User: The target is a MarR-type helix-turn-helix domain protein from Actinoplanes, and the binder is a nanobody.

Target sequence: MTAVRALVTEAVALRRTLSRRSGLTETELDALDHLVESPSTPSELARLLDVSTAASTGVVDRLERRGHVERRKHPTDRRRLEIHVTDHGRAELLRYLTPMLHALTELDQRMSPDERATVIRFLTGAQAAFRAVDGR

Starting nanobody: QVQLQESGGGSVQAGGSLRLSCVASGSSASFDFRDWYRQAPGKQRELVAGIYNEDDVIYGDFVKGRFTISRDNAKNTVYLQMDSLKPEDTAVYYCAALVLGRRGGFTRYWGHGTQVTVSS

What is the site like?

Model: It is a helical surface, centred on the target's stretch from Asp87 to Thr105, where leucines lie among charged and polar residues. All structures and rankings here are computed, with no binding measurements behind them. Nanobody numbering is sequential along the chain.

User: Call the best design so far the parent. How does it fare with glutamate in place of Asp35, in CDR1?

Model: That design ranks far worse. The binder's Asp35 rests against the target's His102 and hydrogen-bonds to it, while the variant cannot be placed reliably. Glutamate keeps the charge, so its extra length may be the problem.

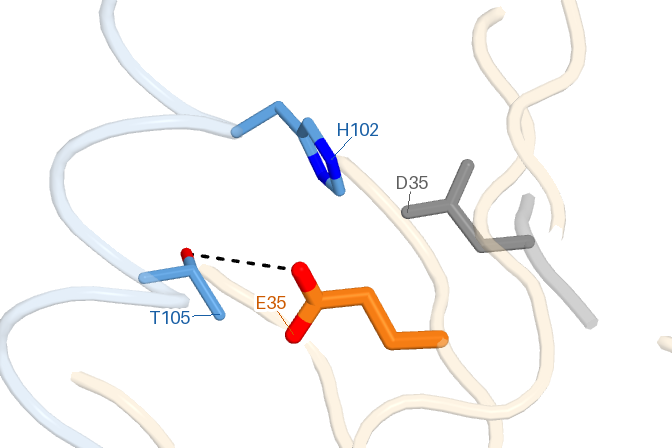
Glutamate replacing Asp35 near the target's His102 and Thr105, with the old side chain gray, the new one orange and target residues blue. Dashes in these pictures mark polar contacts in a single prediction; the discussion ignores those that don't recur across predictions.

User: What about tryptophan in place of Phe31, also in CDR1?

Model: It ranks worse. Phe31 lies against the target's Asp87, and with tryptophan the binding mode becomes uncertain. The larger ring may be hard to accommodate there.

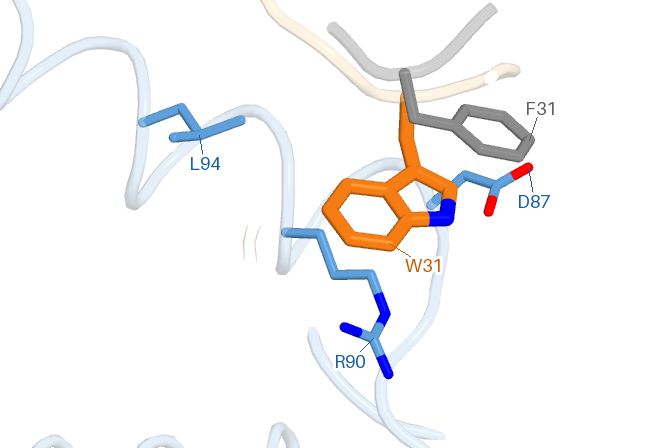
Tryptophan replacing Phe31, with the target's Asp87, Arg90 and Leu94.

User: In CDR3, what does valine in place of Arg103 do?

Model: The design ranks worse. Arg103 only grazes the target's Val36 and Glu37, and the variant has no dependable placement. Such light contact explains little, though a positive charge near that glutamate could help.

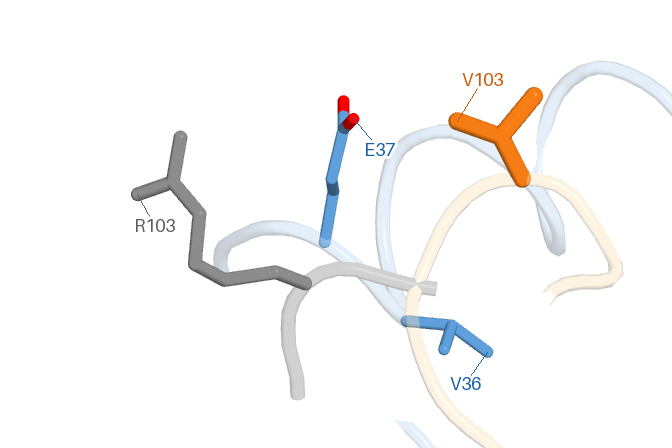
Valine replacing Arg103, laid onto the parent's pose beside the target's Val36 and Glu37.

User: And leucine in place of Arg103 together with leucine in place of Phe106?

Model: This pair ranks far worse. Besides losing the arginine, the binder gives up a ring that sits against the target's Leu94, Leu97 and Leu101, and no trustworthy complex emerges. Leucine may cover that patch less fully, but the substitutions cannot be judged separately.

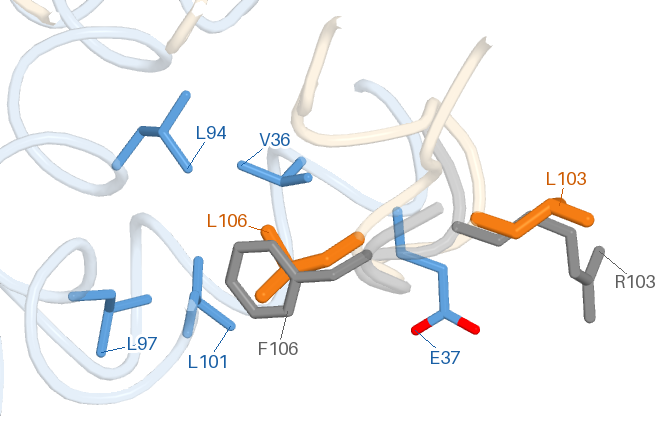
Leucines replacing Arg103 and Phe106, with the target's Val36, Glu37, Leu94, Leu97 and Leu101.

User: How about methionine in place of Leu98, in CDR3?

Model: The ranking is about the same, and the parent stays. Leu98 meets the target's Leu94 and Leu101, whereas methionine keeps only Leu101. Meanwhile, the binder's framework Leu47 gains contact with the target's His102. Another nonpolar side chain seems tolerable here.

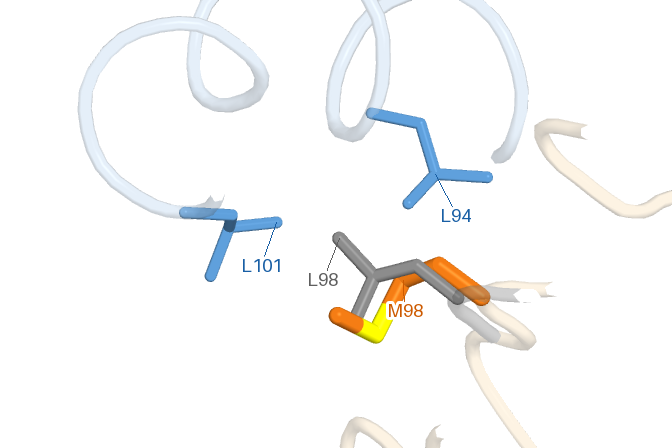
Methionine replacing Leu98, with the target's Leu94 and Leu101.

User: What happens with tyrosine in place of Leu100, in the same loop?

Model: It ranks worse than the parent. Leu100 nestles against the target's Val36 and Leu93, and the tyrosine design has no well-defined position. A broad ring with a hydroxyl may suit this nonpolar spot less well.

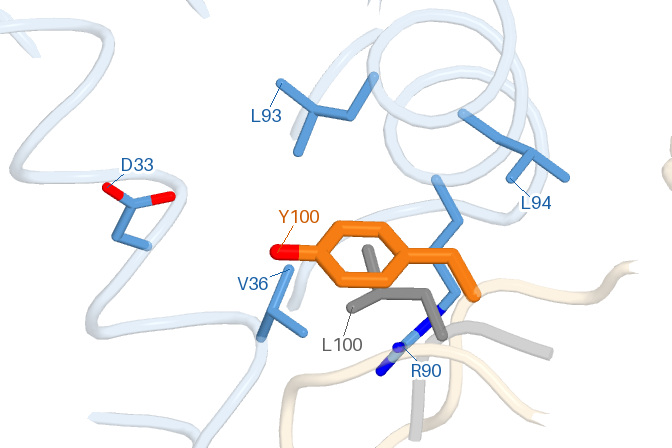
Tyrosine replacing Leu100, with the target's Asp33, Val36, Arg90, Leu93 and Leu94.

User: Suppose the binder has serine in place of Gly101 and leucine in place of Phe106.

Model: Then it ranks far worse. Gly101 makes a backbone hydrogen bond to the target's Arg90, and Phe106 covers the leucine patch. The variant's contacts are unreliable. Both designs with leucine at position 106 fall far, which casts suspicion on it, but each carries another substitution.

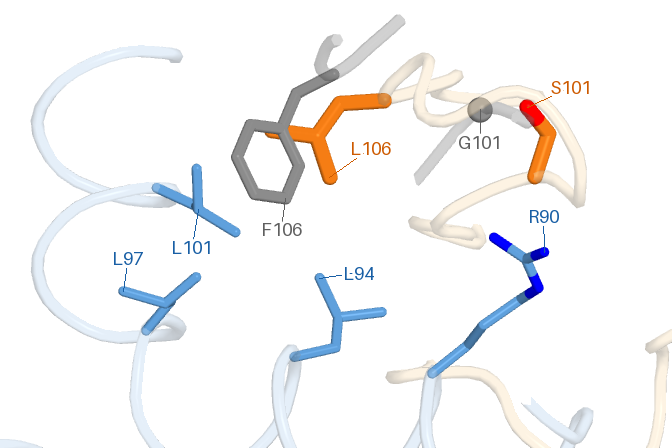
Serine replacing Gly101 and leucine replacing Phe106, with the target's Arg90, Leu94, Leu97 and Leu101.

User: What about tyrosine in place of Gly101, alone?

Model: That ranks worse, with no clear way of docking. Glycine permits backbone shapes that other residues resist, so the loop may need that freedom to make its hydrogen bond to the target's Arg90.

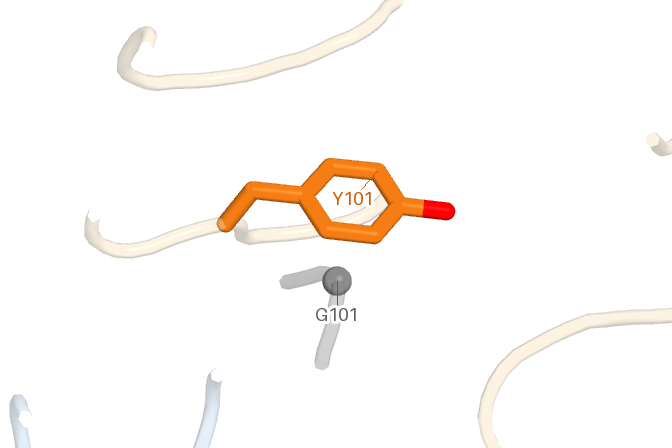
Tyrosine replacing Gly101, with no target residue close enough to be drawn.

User: How does arginine in place of Leu100 compare?

Model: Far worse is where it ranks, and its placement is unresolved. It would put a charge where leucine meets the target's Val36 and Leu93, near the target's positive Arg90. Taken with tyrosine, this suggests a preference for a moderately sized, nonpolar side chain.

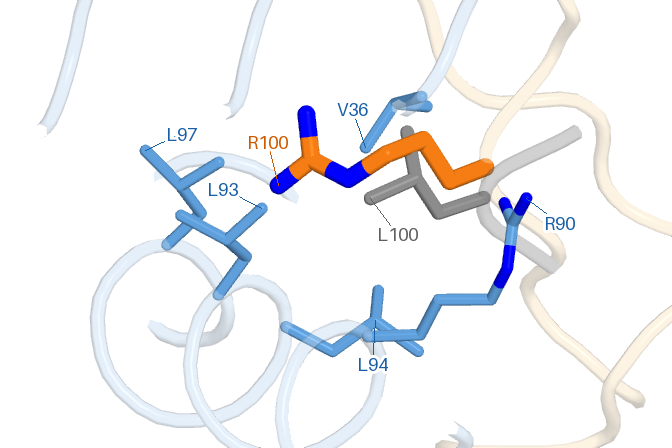
Arginine replacing Leu100, laid onto the parent's pose with the target's Val36, Arg90, Leu93, Leu94 and Leu97.

User: Back in CDR1, what about valine in place of Asp35?

Model: Valine ranks far worse and yields no credible arrangement. Its side chain cannot make aspartate's hydrogen bond to the target's His102. Since glutamate also ranks poorly, this parent seems to need both aspartate's polarity and its short reach.

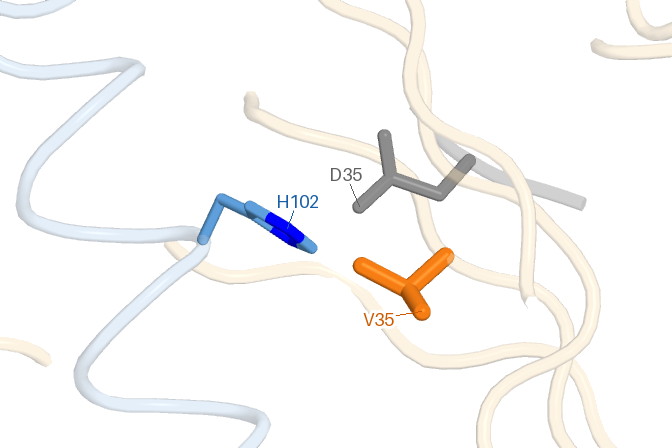
Valine replacing Asp35, with the target's His102.

User: And tryptophan in place of Arg102, in CDR3?

Model: The design ranks worse. The binder's Arg102 sits near the target's Arg90, so removing its charge might be expected to relieve repulsion. Yet the variant's position becomes doubtful, and the contacts do not explain why.

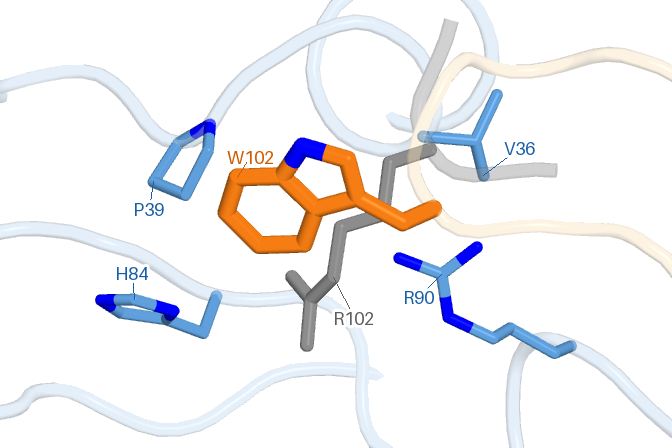
Tryptophan replacing Arg102, with the target's Val36, Pro39, His84 and Arg90.

User: What does aspartate in place of Glu54 do, in CDR2?

Model: It ranks far better and becomes the parent. Glu54 has no consistent contact, but Asp54 lies against the target's Ala91 and forms a salt bridge with its Arg95. The charge is unchanged, so the shorter side chain probably positions it better.

The whole binder also shifts. Its Asp32 gains contact and a salt bridge with the target's Arg90, and its Phe33 trades the target's Thr98 for Leu94. The binder's Phe31 leaves the target's Asp87, and its Asp35 loses the hydrogen bond to the target's His102. The gain may reflect this whole rearrangement.

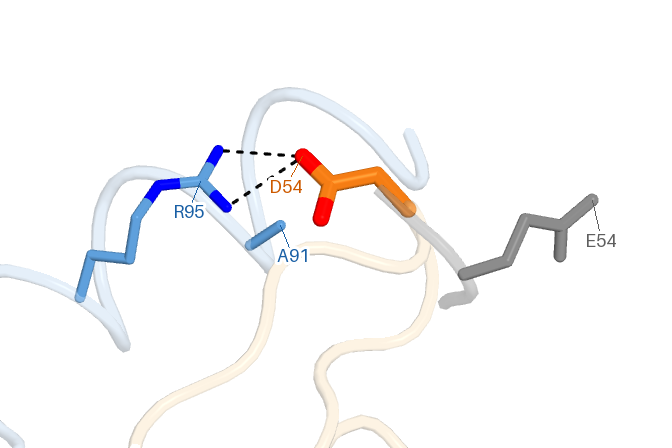
Aspartate replacing Glu54, with the old binder laid onto the new pose beside the target's Ala91 and Arg95.

User: On that parent, how does proline in place of Arg102 fare?

Model: It ranks far worse. Arg102 now just brushes the target's Glu37, and the proline design cannot be located with confidence. Proline may distort the loop, and like tryptophan it removes a charge that could matter more than this faint contact implies.

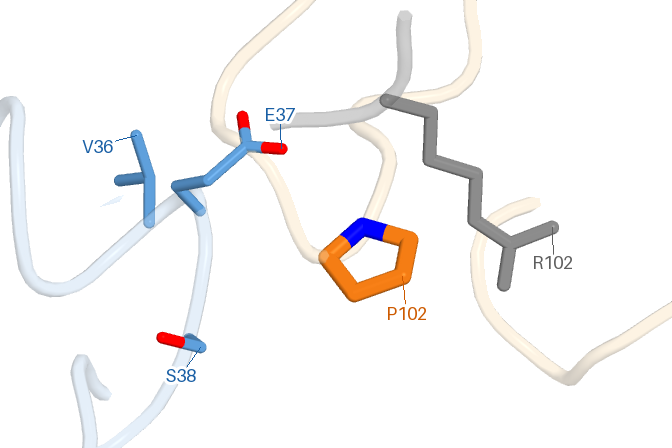
Proline replacing Arg102, laid onto the parent's pose with the target's Val36, Glu37 and Ser38.

User: What about aspartate in place of Tyr52, in CDR2?

Model: This one ranks worse. Tyr52 lies across the target's Leu94 and Arg95 and hydrogen-bonds to its Thr98, while aspartate only skims Leu94. The binder's Leu98 also loses the target's Leu94, although its Arg108 gains a hydrogen bond to the target's Thr105. An acid near arginine apparently cannot replace the ring's surface and reach.

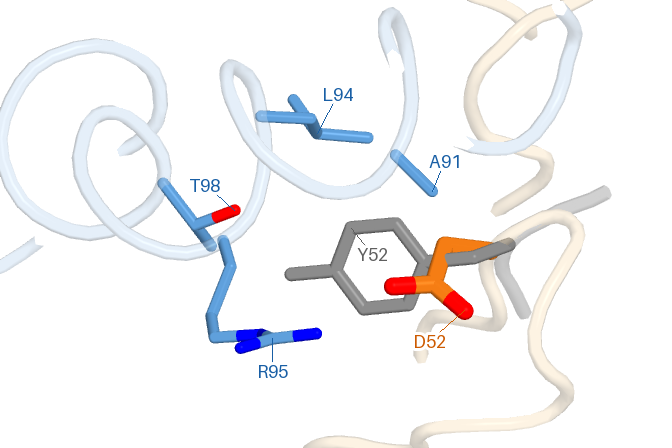
Aspartate replacing Tyr52, with the target's Ala91, Leu94, Arg95 and Thr98.

User: Next door, what about isoleucine in place of Asn53?

Model: Isoleucine ranks better and is carried forward. Both residues rest against the target's Asp87. The binder's Asp32 loses its close packing with the target's Arg90, and its Leu100 loses a backbone hydrogen bond to that arginine. These contacts do not explain the gain, though a branched nonpolar side chain may fit the helix surface more snugly.

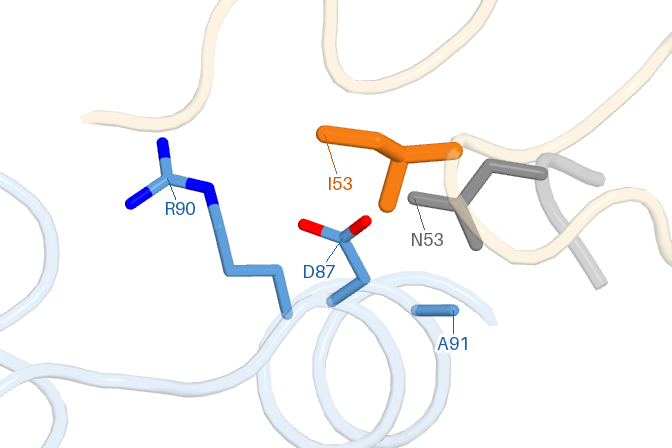
Isoleucine replacing Asn53, with the target's Asp87, Arg90 and Ala91.

User: What if asparagine returns in place of Ile53, along with glutamate in place of Gly101?

Model: The combination ranks far worse. Position 53 gives up the target's Asp87 for a glancing touch on its Ala91. Gly101 is loosely near the target's Val36 and Glu37, and glutamate only grazes Val36. The binder's Phe33 and Tyr52 leave the target's Leu94, and its Asp54 leaves the target's Asp87.

There are gains, with the binder's Phe33 reaching the target's Thr98, its Phe106 reaching the target's Leu94, and its Leu100 backbone bonding to the target's Arg90. Reversing a helpful substitution probably costs something, and glutamate may add to that by restricting the loop or repelling the target's Glu37.

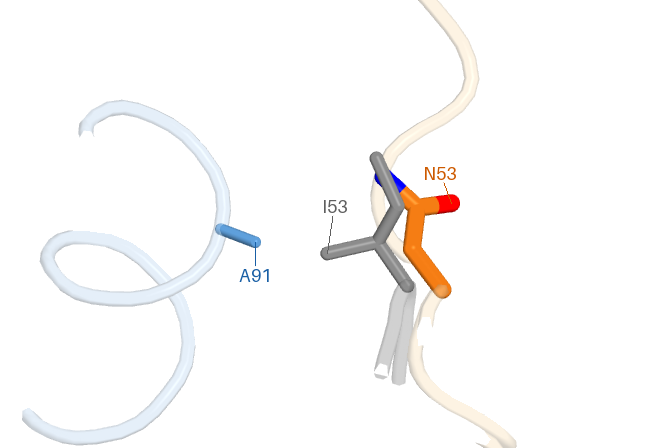
Asparagine replacing Ile53, with the old binder laid onto the new pose beside the target's Ala91.

User: How about valine in place of Leu98 with phenylalanine in place of Gly104, both in CDR3?

Model: Together they rank better, giving a new parent. Valine keeps leucine's contacts with the target's Leu94 and Leu101. Gly104 merely skirts the target's Asp33, Leu97 and Met100, whereas phenylalanine settles among its Arg15, Leu18, Leu29, Asp33, Leu93 and Leu97.

The binder's Arg102 also gains a salt bridge to the target's Asp33, its Phe106 meets the target's Met100, and its Arg108 hydrogen-bonds to the target's Thr105. Filling a largely nonpolar pocket is a plausible explanation, but neither substitution is tested alone.

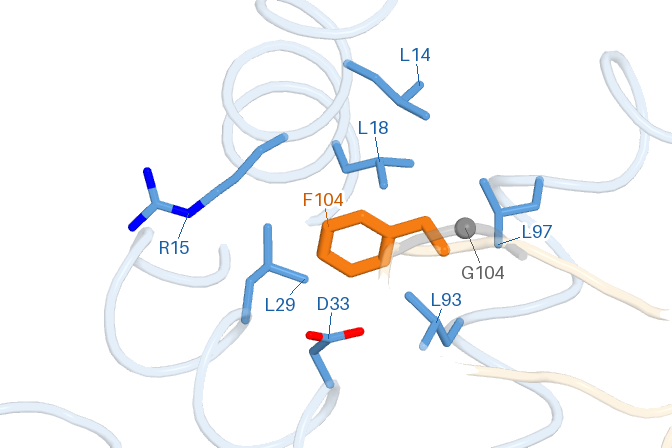
Phenylalanine replacing Gly104, with the target's Leu14, Arg15, Leu18, Leu29, Asp33, Leu93 and Leu97.

User: And glycine in place of Phe106?

Model: It ranks worse, so phenylalanine stays. The ring covers the target's Met100 and Leu101, while glycine makes no lasting contact. The binder's Phe33, Val98 and Arg108 all lose the target's Leu101 too, suggesting that the ring supports the surrounding cluster.

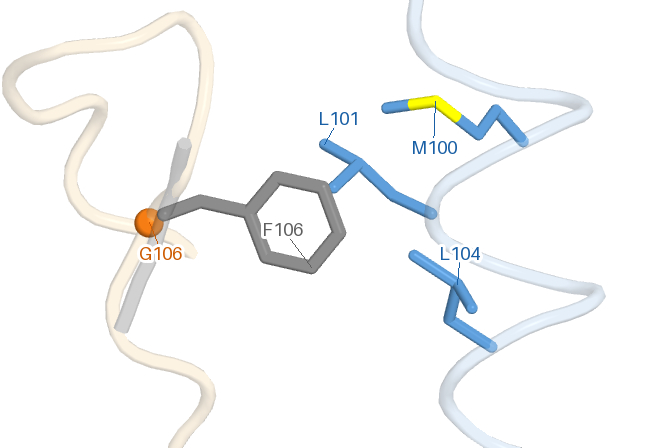
Glycine replacing Phe106, with the target's Met100, Leu101 and Leu104.

User: Which design is best overall?

Model: The one carrying Ile53, Asp54, Val98 and Phe104. It ranks far better than the start, and its interface is predicted with confidence.

Final nanobody: QVQLQESGGGSVQAGGSLRLSCVASGSSASFDFRDWYRQAPGKQRELVAGIYIDDDVIYGDFVKGRFTISRDNAKNTVYLQMDSLKPEDTAVYYCAAVVLGRRFGFTRYWGHGTQVTVSS

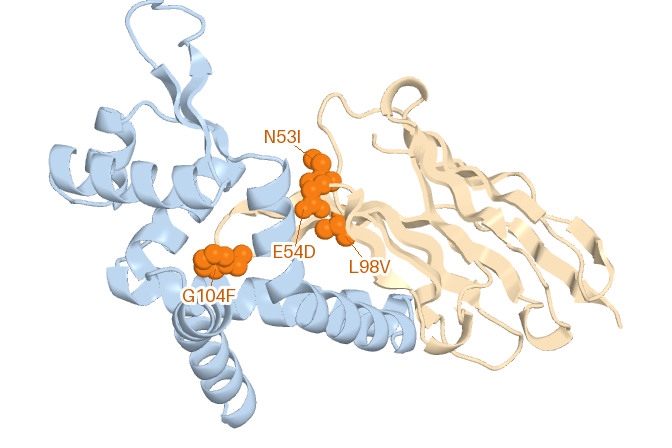
The whole final complex, with the target pale blue, the binder pale orange and side chains that differ from the start as orange spheres.

User: So what does this target want from a binder?

Model: The predictions favor a nonpolar core with complementary charges around it. The binder's Phe33, Val98, Leu100 and Phe106 cover the target's Leu94, Met100 and Leu101. Its Phe104 fills the neighbouring pocket, although that benefit is seen only alongside Val98.

In CDR2, they favor tyrosine at 52 for contact along the helix and a hydrogen bond to the target's Thr98, isoleucine at 53, and the short aspartate at 54. The binder's Asp54 and Asp56 pair with the target's Arg95, and its Asp32 with the target's Arg90. Its Arg102 pairs with the target's Asp33 and Glu37. Framework residues add contacts with the target's His102, Thr105 and Gln109.

The predictions disfavor removing the binder's rings at 52 or 106, or replacing its arginines at 102 or 103. They also disfavor tryptophan at 31, glutamate or valine at 35, tyrosine or arginine at 100, and tyrosine at 101, though those results come from the starting pose and may not all carry over after the shift.